Changing an antibody Fv against a Legionella protein

The target was D-alanine--poly(phosphoribitol) ligase subunit 2 from Legionella, or possibly one domain of it: MEIQHIKKEVKQFLLNSFRIKDIGYSDNIFDTGAMHSLFFIQLLVFIEKKYKIDLEVGEFEPNQLTSIDAIAGFISSKL

The starting binder was an antibody Fv: VH: QVQLVQSGAEVKKPGASVKVSCKAFGYTSTLEIIHWVRQAPGQGLEWVGWIVRGARLKNYAQKFQGRVTMTRDTSISTAYMELSRLRSDDTAVYYCARSNLYQLAMDIWGQGTMVTVSS VL: DIQMTQSPSSVSASVGDRVTIACRASESLSNELNWYQQRPGKAPQLLIYAVDNLESGVPSRFSGSGSGTDFTLTINSLQPEDFATYYCQQDYTIHPTFGGGTKLEIK

The two are predicted to dock like this:
Amino acid sequence: MEIQHIKKEVKQFLLNSFRIKDIGYSDNIFDTGAMHSLFFIQLLVFIEKKYKIDLEVGEFEPNQLTSIDAIAGFISSKL
Amino acid sequence: QVQLVQSGAEVKKPGASVKVSCKAFGYTSTLEIIHWVRQAPGQGLEWVGWIVRGARLKNYAQKFQGRVTMTRDTSISTAYMELSRLRSDDTAVYYCARSNLYQLAMDIWGQGTMVTVSS
Amino acid sequence: DIQMTQSPSSVSASVGDRVTIACRASESLSNELNWYQQRPGKAPQLLIYAVDNLESGVPSRFSGSGSGTDFTLTINSLQPEDFATYYCQQDYTIHPTFGGGTKLEIK
Repeated sequence: MEIQHIKKEVKQFLLNSFRIKDIGYSDNIFDTGAMHSLFFIQLLVFIEKKYKIDLEVGEFEPNQLTSIDAIAGFISSKL
Repeated sequence: QVQLVQSGAEVKKPGASVKVSCKAFGYTSTLEIIHWVRQAPGQGLEWVGWIVRGARLKNYAQKFQGRVTMTRDTSISTAYMELSRLRSDDTAVYYCARSNLYQLAMDIWGQGTMVTVSS
Repeated sequence: DIQMTQSPSSVSASVGDRVTIACRASESLSNELNWYQQRPGKAPQLLIYAVDNLESGVPSRFSGSGSGTDFTLTINSLQPEDFATYYCQQDYTIHPTFGGGTKLEIK
């Protein structure tokens, strides 16, 4: 699966689910210094269900998943 | 109304494992989080971990990493916590508790399962 | 992990008293702070969520307040059924943590 396709799918999820108005692929999508647990858990559930990836939260730092580029890179590395 | 019912008390020897079940009754949501919280005799509440009931996503407290496994069986609305390599200081009441992804407070608790670890 | 410190660890009070219990976080929580009541021999029950919202069925004599790192549970006009242990808990992070508890005893 091409990483550009993954980036588009992640962007679509964020626009639909979190009422994010406009977002670039490198933009910070969370307040990483005060990560909101609700949004992060919903993001991880989306990744698990969409890409069939088993996630264990203790395996990565939340601040690694703060942009569409970072999220897509993470997803790609697990495929 | 949602209700959580846990499996019965367990007595184990050091080095054994225990698996506690938590069955949900009533209205349920696909995005519920099932937490496990323990309480040693005369002590406070200690968070062990959580699992998302509608998914496989899970998160463990660092203290229990490598000794705890949380699983679920959605067909019977049941979550499980297994703790291995038991020691005497694992003696506690183990609670399951629910929260959802829109209101992260633990609003429904099981009755608790006493796990006693003694030689 | 965010450490939660409760004070006092215990308090003795009489029916009708006003009691205040403090909870301090090692990092700012915004409004992600909950309070639980645990009566002897029972499971904990959610009392207050998001700092100051009473769970359904909780009497209005309970109130919560605070922001940032400092939070307070207040019980006005203490009743016999309020003698219990109270816990604060943060859910600001995906690693929830509890305070050490405050035991409220009848004088």

Heavy-chain residues carry the prefix H:, light-chain residues carry L:, and numbered residues without a prefix belong to the target. Numbering is sequential along each chain. Every structure and binding outcome here was computed, and none was measured.

The site centred on a helical stretch presenting hydrophobic Leu38, Phe40, Ile41, Leu44 and Val45, with Leu55 and Val57 nearby and a charged edge of Glu48, Lys49, Asp54 and Glu56. At the start, H:Ile33, H:Trp50 and L:Ile94 gathered around Ile41, and H:Leu104 lay against Ser37 and Leu38. The CDR-H2 loop ran along the charged edge and set H:Leu57 against Leu44 and Leu55. This design was the first running best.

The first variant combined H:Ala55 to Thr, L:Glu32 to Asp and L:Thr93 to Ser, which by prediction made the binder neither tighter nor looser. Old and new side chains alike only grazed the target: H:55 near Val45, Glu48 and Lys49, L:32 near His36, and L:93 near Ser37. The starting design stayed.

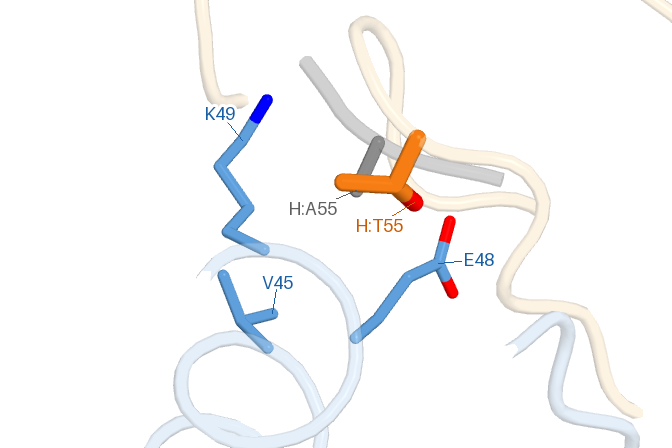
H:Ala55 to Thr beside Val45, Glu48 and Lys49, with the old side chain gray, the new one orange and target residues blue. These views use one predicted model apiece and draw its polar contacts as dashes; the text follows the consensus of the predictions, so the two can differ.

After H:Ile33 to Trp, H:Ala55 to Lys and H:Tyr102 to Met, predicted affinity stood far below that of the running best. No reliable binding pose emerged, so there were no new contacts to read. A bulky indole may not have fitted where isoleucine met Ile41, or the new lysine may have been repelled by Lys49, but neither idea was tested alone.

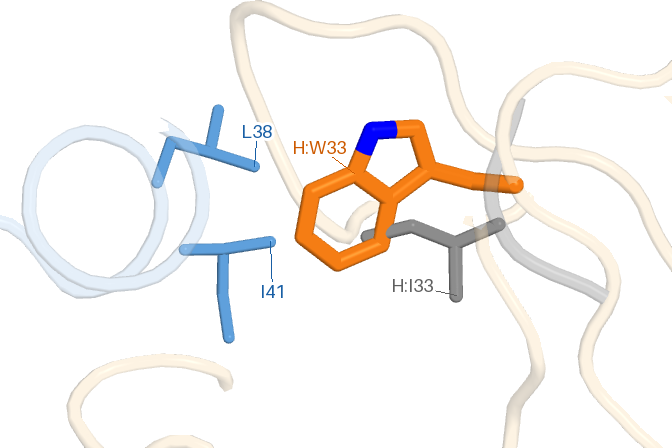
H:Ile33 to Trp, with target Leu38 and Ile41.

The variant with H:Thr30 to Asp and H:Lys58 to Arg was expected to bind more tightly than the running best. H:30 had no consistent contact either way. At H:58, arginine kept the backbone hydrogen bond to Val57 and also lay against Glu56, an acidic neighbour that plausibly suited its broad, positive guanidinium group. Elsewhere, H:Tyr102 settled against Gln42. Both substitutions were carried forward.

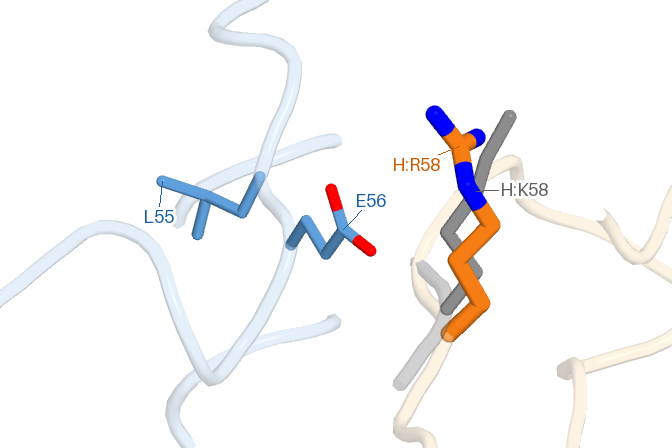
H:Lys58 to Arg, with target Leu55 and Glu56.

Next came H:Ala55 to Thr, H:Arg56 to Lys, H:Asn100 to Thr and L:Asn31 to Ser, and in the model this variant performed better than the running best. Where alanine had hardly reached the target, threonine now rested on Val45 and Glu48. H:Lys56 kept the backbone hydrogen bond to Glu48 and formed a salt bridge with Asp54, while the other two new residues made no lasting contact. H:Leu57 took over Val45 from H:Val52, though the loop lost backbone bonds at H:57 and H:58. The same threonine had brought no gain in the first variant, so its value may have depended on its neighbours. All four substitutions were kept.

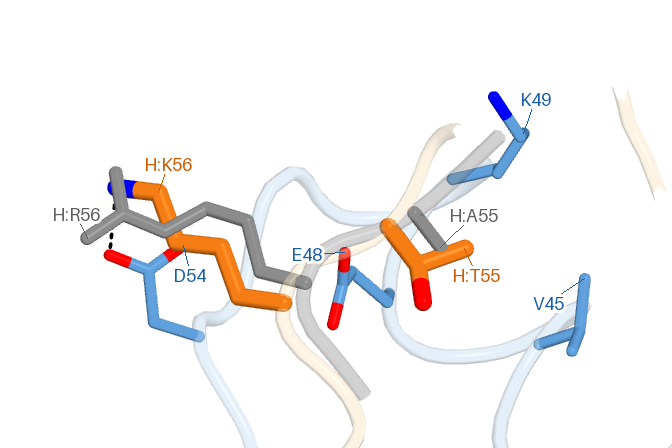
H:Arg56 to Lys and H:Ala55 to Thr, with target Val45, Glu48, Lys49 and Asp54.

In the variant with H:Glu32 to Asp, L:Glu32 to Asp and L:Ile94 to Leu, predicted recognition of the target was intact, though no better. The shortened acids remained peripheral, one without steady contact and the other skimming His36. Leucine covered Ser37, Phe40 and Ile41 just as isoleucine had, suggesting that this patch accepted either hydrophobic shape. The running best was unchanged.

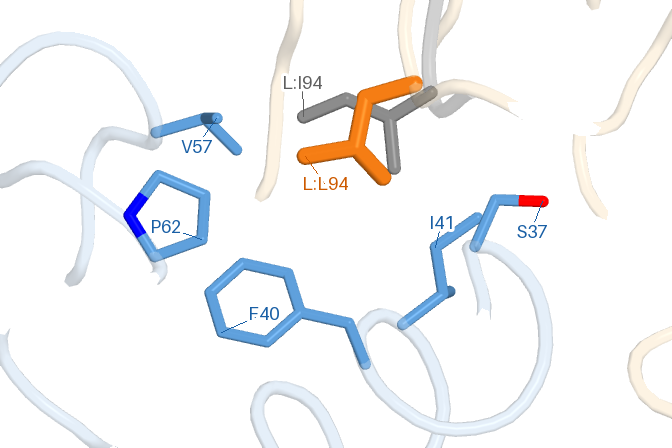
L:Ile94 to Leu, with target Ser37, Phe40, Ile41, Val57 and Pro62.

After four reversions, H:Asp30 to Thr, H:Thr55 to Ala, H:Lys56 to Arg and H:Arg58 to Lys, the modelled interface was plausibly less stable. Alanine gave up threonine's packing against Val45 and Glu48, and H:Leu57 left Val45. Yet H:56 held its contacts, H:Lys58 engaged Glu56 and Val57, and H:Val52 returned to Val45. With gains as well as losses, the contacts did not clearly explain the decline. The reversions were dropped.

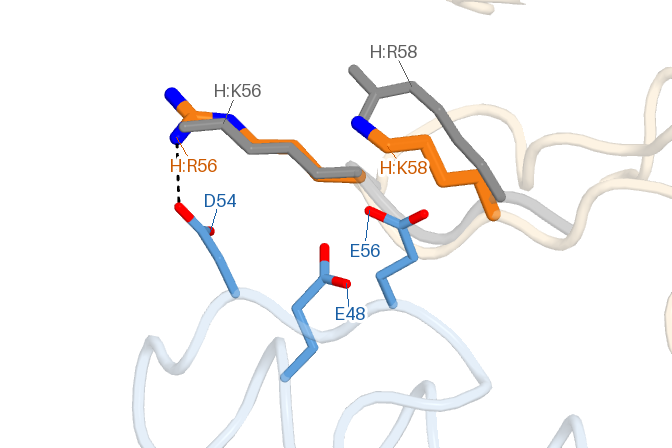
H:Lys56 to Arg and H:Arg58 to Lys, with target Glu48, Asp54 and Glu56.

H:Trp50 to Gln, H:Asn59 to Tyr and L:Thr93 to His together made a binder predicted to be looser than the running best. Tryptophan had pressed against Ile41, whereas glutamine scarcely reached it. Tyrosine preserved the contact with Val57, and histidine only brushed Ser37. Lost hydrophobic cover over Ile41 seemed the likeliest cause, and new contacts from H:Arg58 to Val57 and L:Tyr92 to His36 apparently did not compensate. None was kept.

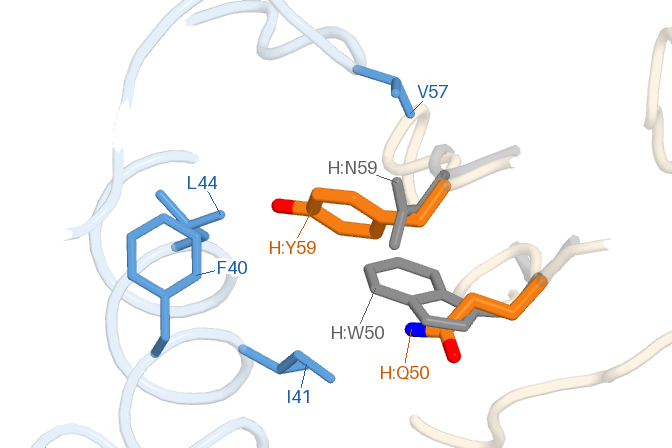
H:Asn59 to Tyr and H:Trp50 to Gln, with target Phe40, Ile41, Leu44 and Val57.

After H:Leu57 to Tyr and L:Glu32 to Ser, computed affinity stood level with that of the running best. Tyrosine held Leu44 and Leu55, gave up Val45, reached Glu56 and Phe60, and made a backbone hydrogen bond to Glu48. The serine lay at the fringe, near Met35. H:Trp50 gained Leu44, but H:Asn59 lost Val57 and L:Ile94 lost Ile41. The larger ring seemed to redistribute packing without net benefit, and the variant was set aside.

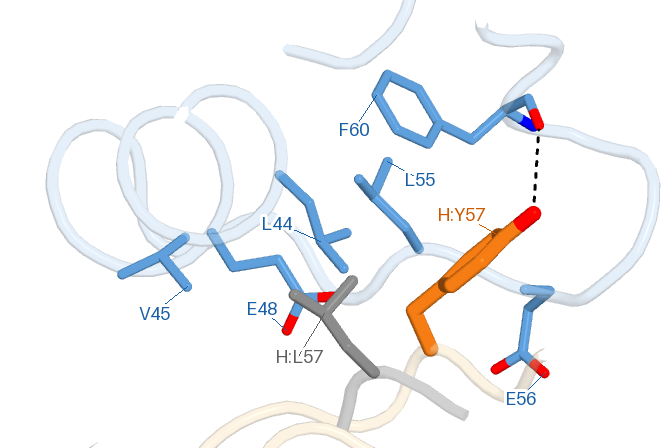
H:Leu57 to Tyr, with target Leu44, Val45, Glu48, Leu55, Glu56 and Phe60.

With H:Ile33 to Val, H:Leu101 to Gln and L:Ile94 to Gln, the binder was expected to hold the target far more weakly than the running best. It could not be placed on the target with confidence. All three original residues had touched the hydrophobic stretch: H:Ile33 at Ile41, H:Leu101 at Val45, and L:Ile94 at Phe40 and Ile41. Shrinking one and making two polar probably undermined that cover, since burying an amide without a hydrogen-bond partner is costly. Their separate shares remained unknown.

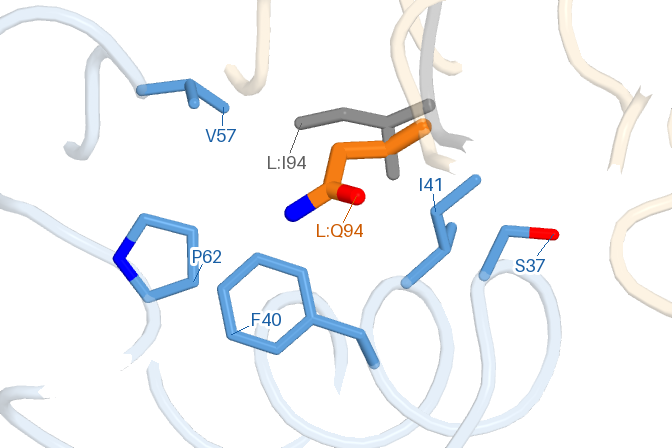
L:Ile94 to Gln, with target Ser37, Phe40, Ile41, Val57 and Pro62.

The variant with H:Arg53 to Met, H:Lys56 to Ser, H:Gln103 to Asn and L:Ile94 to Leu was predicted to perform on par with the running best. Serine exchanged the Asp54 salt bridge for hydrogen bonds to Glu48 and Asp54, suggesting that a small hydroxyl could stand in for a charge. Leucine again matched isoleucine's contacts, and H:53 and H:103 stayed marginal. Despite some added packing along CDR-H2, the running best remained.

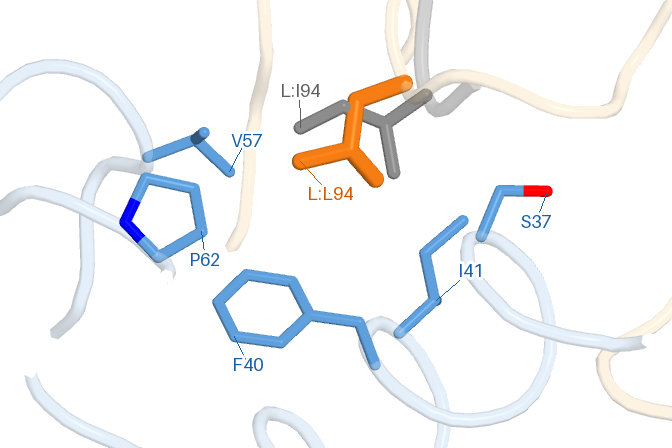
L:Ile94 to Leu, beside target Ser37, Phe40, Ile41, Val57 and Pro62.

In the variant with H:Leu31 to Asp, H:Leu57 to Val and L:Asp91 to Glu, computed recognition of the target was better. Valine retained Leu44, Val45 and Leu55, and added both packing and a backbone hydrogen bond with Glu48. H:31 let go of Val45 as H:Val52 returned to it, and L:Glu91 kept the backbone bond to Ser37, although H:Leu104 and L:Tyr92 lost contacts there. The Asp54 salt bridge passed from H:Lys56 to H:Arg58, and H:Thr55 reached Lys49. Perhaps the shorter valine let the loop seat more closely, but it was not tested alone. All three substitutions entered the running best.

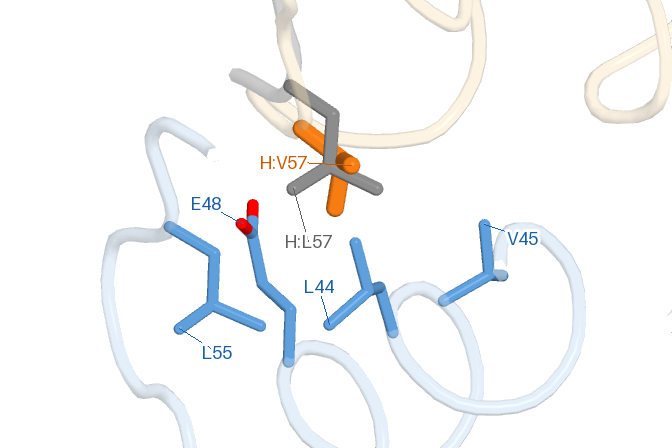
H:Leu57 to Val, with target Leu44, Val45, Glu48 and Leu55.

After H:Ile33 to Val, H:Thr55 to Ile and H:Leu104 to Phe, the predicted interface was far less stable, and no dependable pose remained. Isoleucine removed a hydroxyl beside charged Glu48 and Lys49, and phenylalanine added bulk where leucine had fitted against Leu38 and Ile41. Valine at H:33 had now appeared in two large declines, which cast suspicion on it without proving it responsible. The variant was discarded.

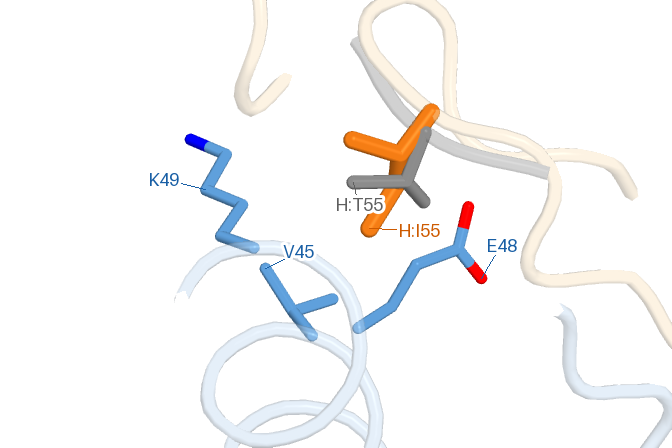
H:Thr55 to Ile, with target Val45, Glu48 and Lys49.

H:Arg58 to Ser with L:Glu32 to Arg made the binder, by prediction, much looser than the running best. H:Arg58 had been forming salt bridges with Asp54 and Glu56 while its backbone paired with Leu55 and Val57. Serine kept only a glancing touch on Val57, and neighbouring H:Val57 and H:Tyr60 lost contacts too. L:Arg32 gained a hydrogen bond to His36, and salt bridges appeared from H:Asp31 to Lys49 and H:Lys56 to Asp54. Losing the anchor at H:58 probably outweighed these gains, and neither substitution was kept.

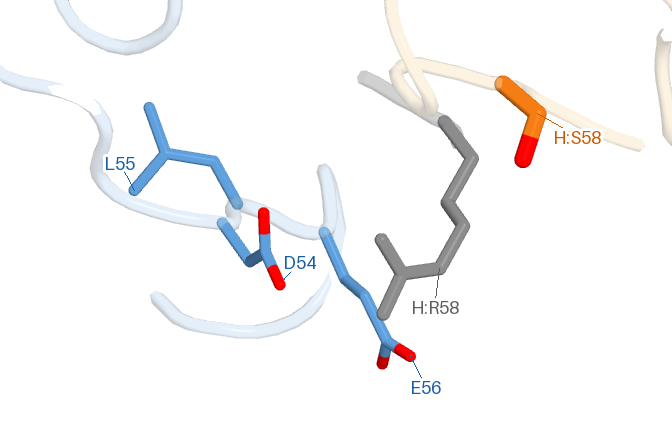
H:Arg58 to Ser, with target Asp54, Leu55 and Glu56.

After H:Lys56 to Ser, L:Glu91 to Asp and L:Thr93 to Ser, predicted affinity stood above that of the running best. By now the lysine offered only a backbone bond to Glu48, which serine kept while adding hydrogen bonds to Glu48 and Asp54. Unlike at its earlier appearance, serine displaced no salt bridge, which may explain the different result. The light-chain substitutions left their own contacts unchanged, but H:Leu104 and L:Tyr92 regained contacts with Ser37, so the credit could have been shared. L:Ile94 slipped off Val57, and H:Arg58 lost a hydrogen bond to Leu55. All three were carried forward.

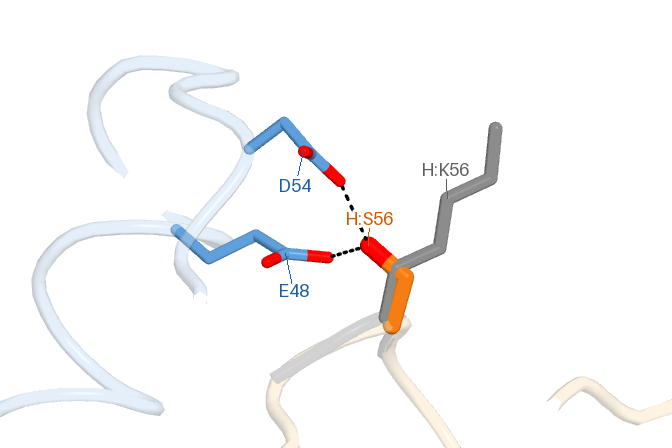
H:Lys56 to Ser, with target Glu48 and Asp54.

The variant with H:Glu32 to Asp, H:Val57 to Leu and L:Ile94 to Leu was expected to bind more weakly than the running best. H:32 still had no steady contact, and L:94 kept the same partners. H:Leu57 reached Leu55 and made a backbone bond to Glu48 but no longer packed against that residue, and H:Arg58 lost its salt bridge with Asp54. Because the other two substitutions had been tolerated together earlier, the longer side chain at H:57 was the likeliest cause. None was retained.

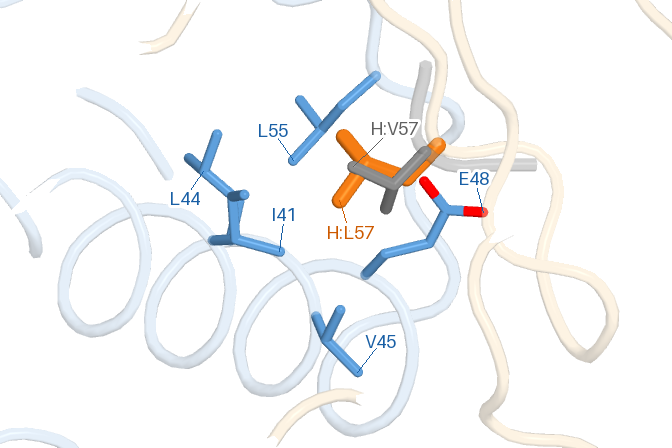
H:Val57 to Leu, with target Ile41, Leu44, Val45, Glu48 and Leu55.

The best design overall was therefore the one that had added H:Ser56 and L:Ser93 and restored L:Asp91: VH: QVQLVQSGAEVKKPGASVKVSCKAFGYTSDDEIIHWVRQAPGQGLEWVGWIVRGTSVRNYAQKFQGRVTMTRDTSISTAYMELSRLRSDDTAVYYCARSTLYQLAMDIWGQGTMVTVSS VL: DIQMTQSPSSVSASVGDRVTIACRASESLSSELNWYQQRPGKAPQLLIYAVDNLESGVPSRFSGSGSGTDFTLTINSLQPEDFATYYCQQDYSIHPTFGGGTKLEIK

It differed from the start by H:Thr30 to Asp, H:Leu31 to Asp, H:Ala55 to Thr, H:Arg56 to Ser, H:Leu57 to Val, H:Lys58 to Arg, H:Asn100 to Thr, L:Asn31 to Ser and L:Thr93 to Ser. Its predicted binding was far better than the starting design's, though the modelled interface carried only moderate confidence.

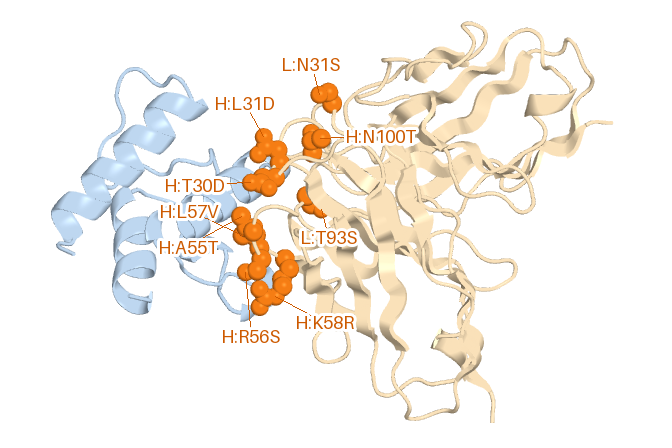
The whole final complex, with the target pale blue, the binder pale orange and side chains that differ from the start as orange spheres.

Over the target's hydrophobic stretch, the predictions favored keeping a closely fitted nonpolar cover: isoleucine at H:33, tryptophan at H:50 and isoleucine or leucine at L:94 around Ile41, with leucines at H:101 and H:104 against Val45 and Leu38. Backbone hydrogen bonds from L:91 and L:92 held Ser37. Along the charged edge, they favored threonine at H:55, a small hydrogen-bonding serine at H:56, a compact valine at H:57, and arginine at H:58 reaching both Asp54 and Glu56.

Because substitutions always came in groups, these preferences remained inferences. With that caution, the predictions argued against resizing H:33, putting polar residues into the hydrophobic cover, crowding H:55 or H:104 with larger hydrophobic groups, and removing the long, positive side chain at H:58.